The target is a resolvase/invertase-type recombinase catalytic domain-containing protein from Actinomycetes: MTTHFAFAGRVSTEDQQDPQASHHWQIMRAEGLVKPHGEIVREYFDVGQSRSIPWQRRPRAAALLQALKDPDRGFDAVVIGEPQRAFYGNQFGLTFPVFVHYGVHLWVPEIGGPIDPESEAHDLVMSVFGGSSKGEGPRVFRRGF

The starting design is a 63-residue minibinder: PRSPKEEIRRIVHRKKDHMLQDARFYPGDGDDPEELDELEDQAEERFERLLAPALRALRERRQ

Here is the predicted structure of the unmutated complex.
Amino acid sequence: MTTHFAFAGRVSTEDQQDPQASHHWQIMRAEGLVKPHGEIVREYFDVGQSRSIPWQRRPRAAALLQALKDPDRGFDAVVIGEPQRAFYGNQFGLTFPVFVHYGVHLWVPEIGGPIDPESEAHDLVMSVFGGSSKGEGPRVFRRGF
Amino acid sequence: PRSPKEEIRRIVHRKKDHMLQDARFYPGDGDDPEELDELEDQAEERFERLLAPALRALRERRQ
């Protein structure tokens, strides 16, 4: 049985160099994770949206959240390419409960599979990934980190 | 089956590997391009900065 995935991703307006390369890189990372299990059949990719914009205000991410509510959505799980591009600050804690409520797994490359909602390790690392990017100026922490 | 401590280490180590790979192939893919340039020089320090808080938070939850 082949699992059908929806890919979710984002690139900001500040990434003027090559949005297509950014999209390609994120999807390649997601494909590398899901390849033994199934295929990506849908894409929700936001262009020109800052990482600080909550999912409900990103047009394609919001459409994905609505699709989670639809039992005929056409995919079984969601995969992201990079957690720090999908979730900034406390966004993971605010967004992931929607996935859990509708019974749709969220796959993350660094985890190597779906996030386990009962895993303390998964919860803590996803919180740290979002927090490590939040509010810290690149110049101040760049040198010490 | 991995303990929570071992699972945190595994995930954070994989995150470090991904950050190094991003810096080599696509350093401009992000909201903070200057931050990406620094990742190549400081990946080891960043690994420790991710790992220590996660392990500390795990220890605090178990009190």

The site is largely helical. The binder's first helix runs from target A121 and V125, past F129 and E110, to R29 and W25. A binder loop lies beside target W25, and the second helix covers the target stretch from E120 to F129. Every structure and binding effect here is a computer prediction, with nothing measured. Each candidate is made from the template, meaning the best design so far, and compared with it.

Q: Does the candidate with K15N, H18L and Y26F outperform the template?

A: No, it is predicted to underperform. Binder K15 forms a salt bridge with target E110 and a hydrogen bond to target Q84, and the shorter, uncharged asparagine keeps neither. Leucine at 18 loses the histidine's hydrogen bond to target E110. Phenylalanine at 26 trades target A21 and S22 for W25, and the pose shifts. The lost polar bonds probably matter, though no mutation is isolated.

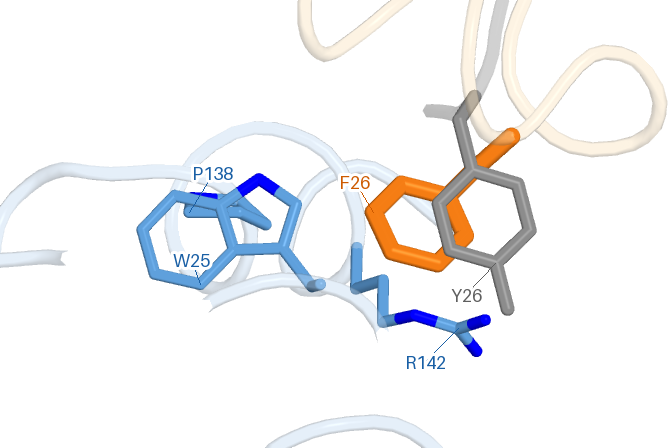
Y26F near target W25, P138 and R142, with the old binder overlaid on the new pose, the old side chain gray, the new one orange and target residues blue. Dashes in these pictures mark polar contacts in a single prediction; the text goes by what most predictions agree on, which may be fewer bonds.

Q: Suppose we introduce R10W and D22W. What happens to binding?

A: Predicted binding decreases. Binder R10 hydrogen-bonds to the backbone of target I111, while binder D22 bonds to target W25 and pairs with target R29. No reliable pose emerges with the tryptophans, so we can only infer that bulky rings suit one or both positions poorly.

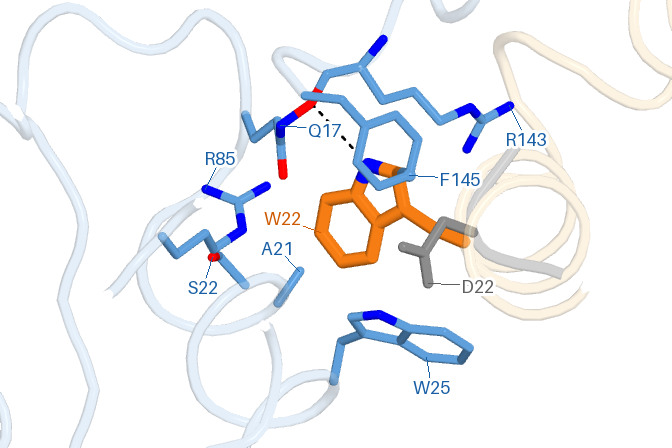
D22W with target residues including W25, R85 and R143.

Q: Should R46E be avoided?

A: No, it boosts predicted binding. The arginine, on the second helix, only grazes target S132 and F145. The pose shifts, and the glutamate hydrogen-bonds to target Q84, so a carboxylate seems to find a partner that the arginine lacks. R46E enters the template.

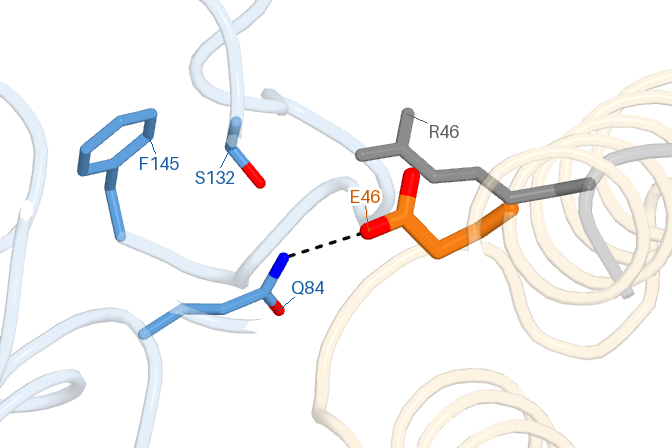
R46E with target Q84, S132 and F145.

Q: Which way, if any, does K15T move binding?

A: Sharply downward in the prediction. Lysine lays its long chain against target E110 and F129, with its amine bonding to E110 and Q84. Threonine has neither the reach nor the charge, which may be why no dependable pose is found.

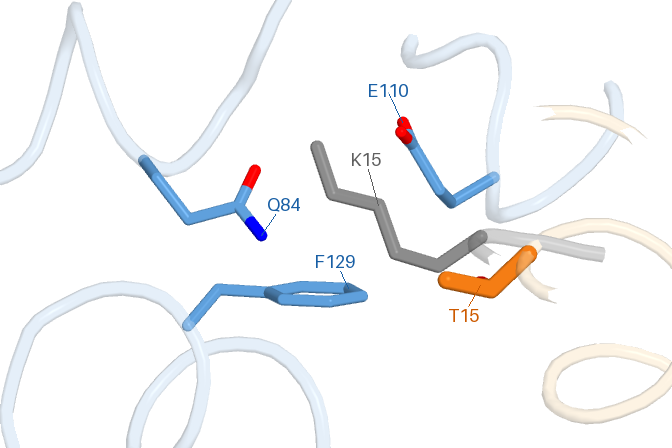
K15T with target Q84, E110 and F129.

Q: Does the candidate with Y26H and A57K beat the template?

A: No, they are predicted to perform alike. In the loop, tyrosine rests on target A21 and W25, whereas histidine keeps W25 and hydrogen-bonds to it. On the second helix, lysine retains the alanine's contact with target L124 and bonds to target S127. New hydrogen bonds need not pay, perhaps because these groups already bond well to water.

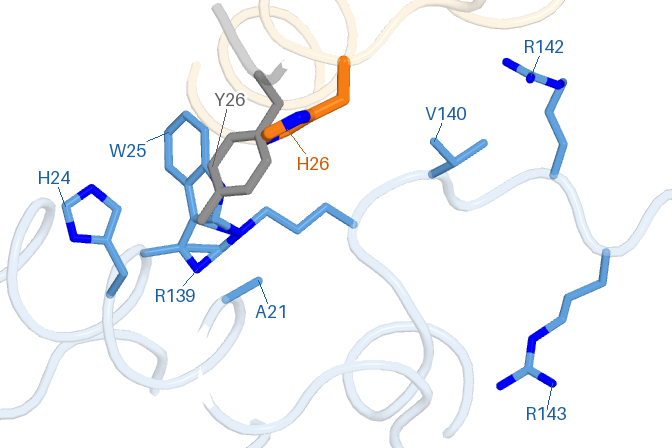
Y26H with target residues including A21, H24 and W25.

Q: What happens to binding if we make Q42E?

A: It is expected to stay put. The glutamine, on the second helix, leans on target V140, while the glutamate merely brushes target R139. No salt bridge appears, and neither contact seems to count for much.

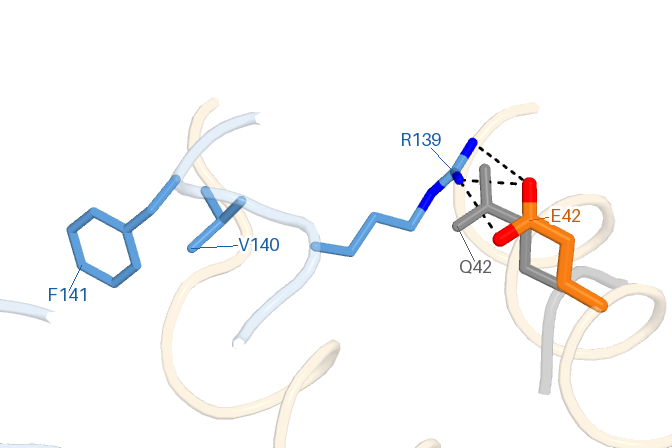
Q42E with target R139, V140 and F141.

Q: Should we avoid combining L20M, Y26L and Q42W?

A: Not necessarily; the prediction is neutral. Binder position 20 has no lasting target contact before or after. Leucine at 26 gives up target A21 and W25, and tryptophan at 42 moves from target V140 to G137 and P138. These positions look tolerant, although a gain could be masking a loss.

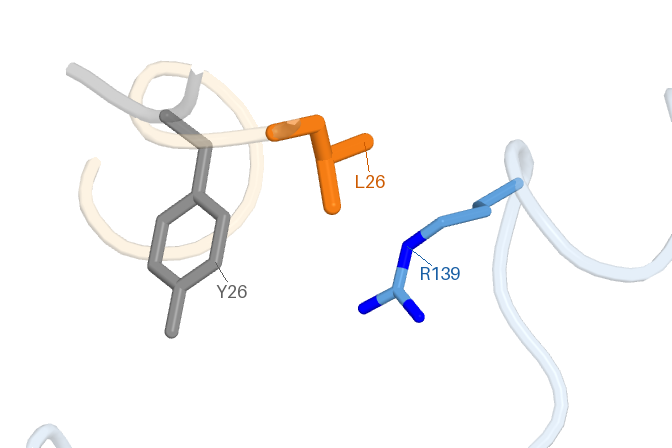
Y26L near target R139, with the old binder overlaid on the new pose.

Q: In which direction, if any, does I8F take binding?

A: Steeply downward, by the prediction. This first-helix isoleucine nestles against target A121 and V125, and with phenylalanine the binder has no trustworthy pose. The ring is just as hydrophobic, so its size or shape is the likely problem.

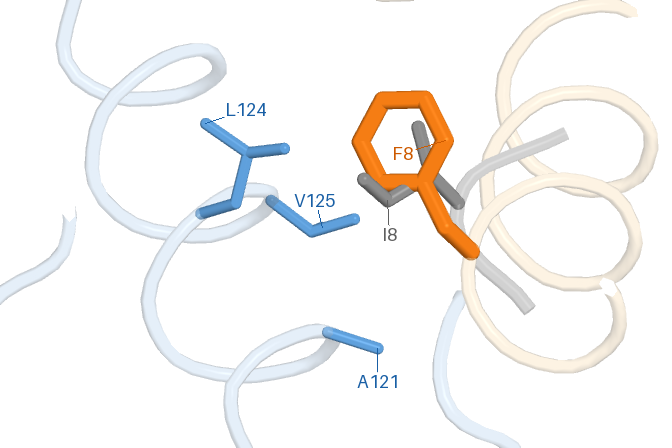
I8F with target A121, L124 and V125.

Q: Does the L58F candidate outperform the template?

A: No, it is predicted to do far worse. Both side chains lie against target L124 from the second helix, and binder H18 even gains a hydrogen bond to target R29. The contacts do not explain this loss.

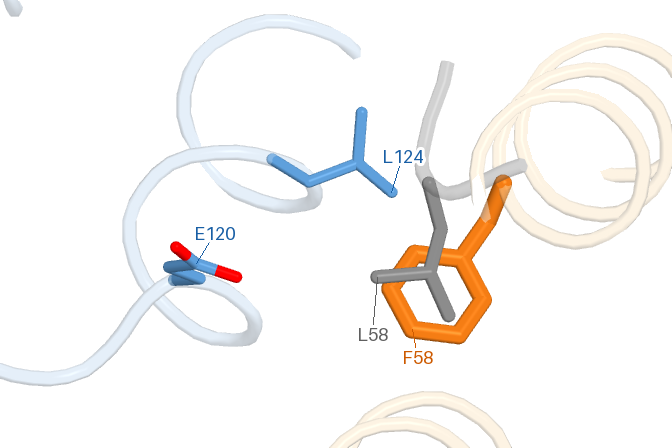
L58F with target E120 and L124.

Q: Suppose we introduce Y26H and P53E. What happens to binding?

A: Predicted binding increases. Histidine at 26 makes only a glancing contact with target W25, in place of the tyrosine's packing against A21 and W25. Glutamate at 53 settles against target V128, which the proline hardly reaches, and binder R61 gains contact with target E120. Removing a proline may steady the second helix, but P53E is not tested alone. Both mutations join the template.

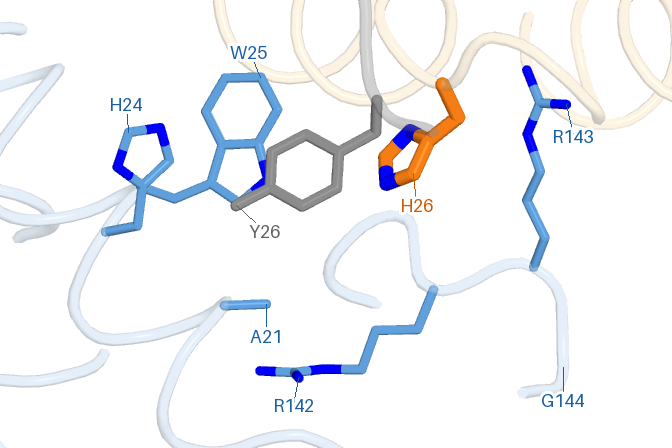
Y26H with target residues including A21, W25 and R143.

Q: Should the combination of D22F, A23L and E53D be avoided?

A: Yes, predicted binding drops sharply. Phenylalanine at 22 still meets target W25 but forfeits the salt bridge to target R29. Leucine at 23 loses the alanine's contact with target F141, and the shorter aspartate at 53 leaves target V128. The pose shifts, separating binder H18 from its packing with target E110 and binder L50 from target F129. Any of these mutations could be responsible.

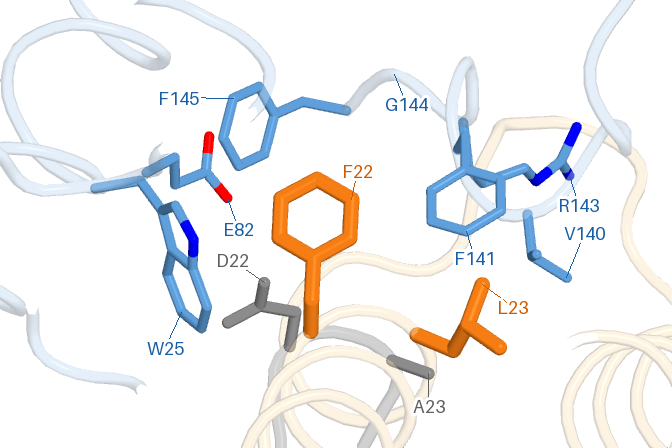
D22F and A23L with target residues including W25, E82, F141 and R143.

Q: Which way, if any, do R24H and A57F move binding?

A: Downward: modelled binding deteriorates. Neither residue at binder position 24 stays in touch with the target. At 57, alanine skims target L124 and phenylalanine rests on target V128, while binder R14 loses its hydrogen bond to the backbone of target P109. The ring might disturb the fit, but an indirect effect of R24H is also possible.

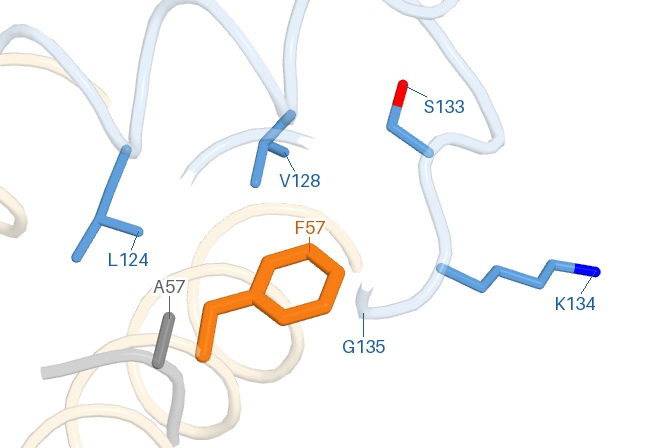
A57F with target residues including L124 and V128.

Q: Does the F25Y candidate do better than the template?

A: No, they come out alike in the prediction. Either ring in the binder's loop sits against target W25, and the added hydroxyl finds no partner there.

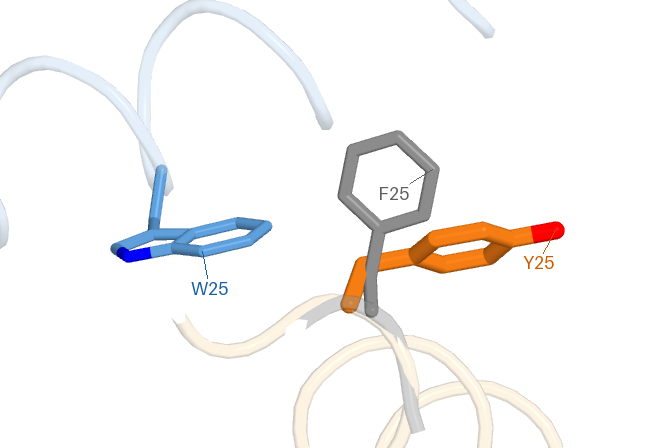
F25Y with target W25.

Q: What happens to binding with Q42E and E45A together?

A: Predicted binding stays put. Binder position 42 exchanges a faint contact with target R139 for one with P138, and position 45 stays clear of the target either way. Again, this part of the second helix appears to contribute little.

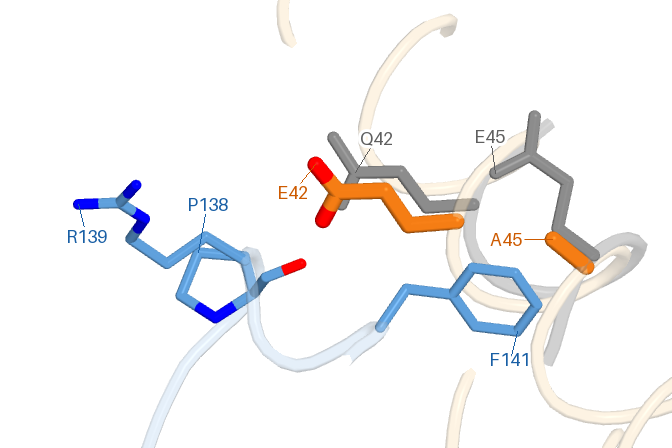
Q42E and E45A with target P138, R139 and F141.

Q: Should we avoid combining P4T, F25Y and A57K?

A: No, together they boost predicted binding. Threonine at 4 lies against target A121, which the proline only grazes, and tyrosine at 25 keeps target W25. Lysine at 57 spans target L124 and V128, extending the alanine's slight contact with L124, although binder E7 loses target H122. F25Y is neutral alone, so better packing at 4 or 57 is a plausible but unproven explanation. All three enter the template.

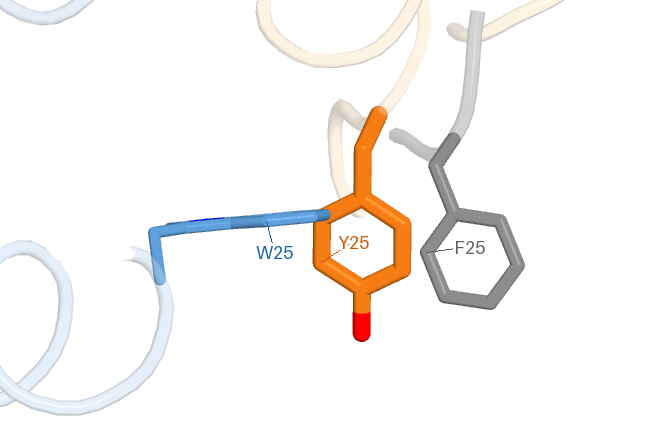
F25Y with target W25.

Q: In which direction, if any, do K15T, D22G and L50Q take binding?

A: Far downward, according to the prediction. Threonine at 15 still touches target E110 and F129 but loses the lysine's salt bridge and its bond to target Q84. Glycine at 22 drops the salt bridge to target R29, and glutamine at 50 puts a polar amide where leucine meets target V128 and F129. K15T is very damaging alone on an earlier template, so it may suffice here.

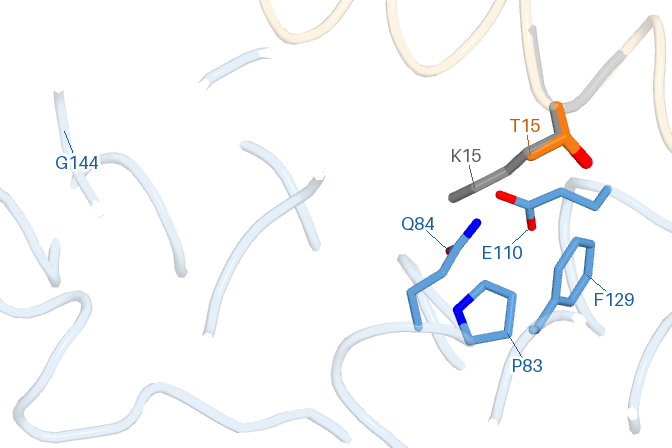
K15T with target residues including Q84, E110 and F129.

The best design carries P4T, F25Y, Y26H, R46E, P53E and A57K, and is predicted to bind far better than the start, with a confidently modelled interface: PRSTKEEIRRIVHRKKDHMLQDARYHPGDGDDPEELDELEDQAEEEFERLLAEALRKLRERRQ

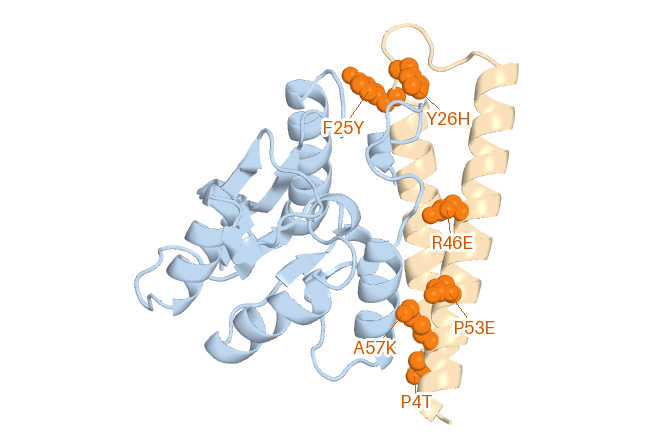
The final complex, with the target pale blue, the binder pale orange and side chains that differ from the start as orange spheres.

So what does this target want? The predictions favor aliphatic side chains along its hydrophobic strip: binder I8 against target A121 and V125, I11 and L50 against target F129, and L58 against target L124. They also favor a long, positive side chain at binder 15, reaching target E110 and Q84. The best design keeps binder H18 bonded to target E110, D22 paired with target R29, R10 on the target I111 backbone, and R61 and R62 paired with target D123 and E120, though none of these is tested singly.

Glutamate is favored at binder 46, where it finally bonds to target S132. Long chains at 53 and 57, covering target V128 and L124, accompany gains, as does threonine at 4. Either tested ring serves at 25, and positions 26 and 42 look flexible. The predictions argue most clearly against phenylalanine at 8 or 58 and against shortening K15, and every candidate that replaces D22, always alongside other mutations, also fares worse.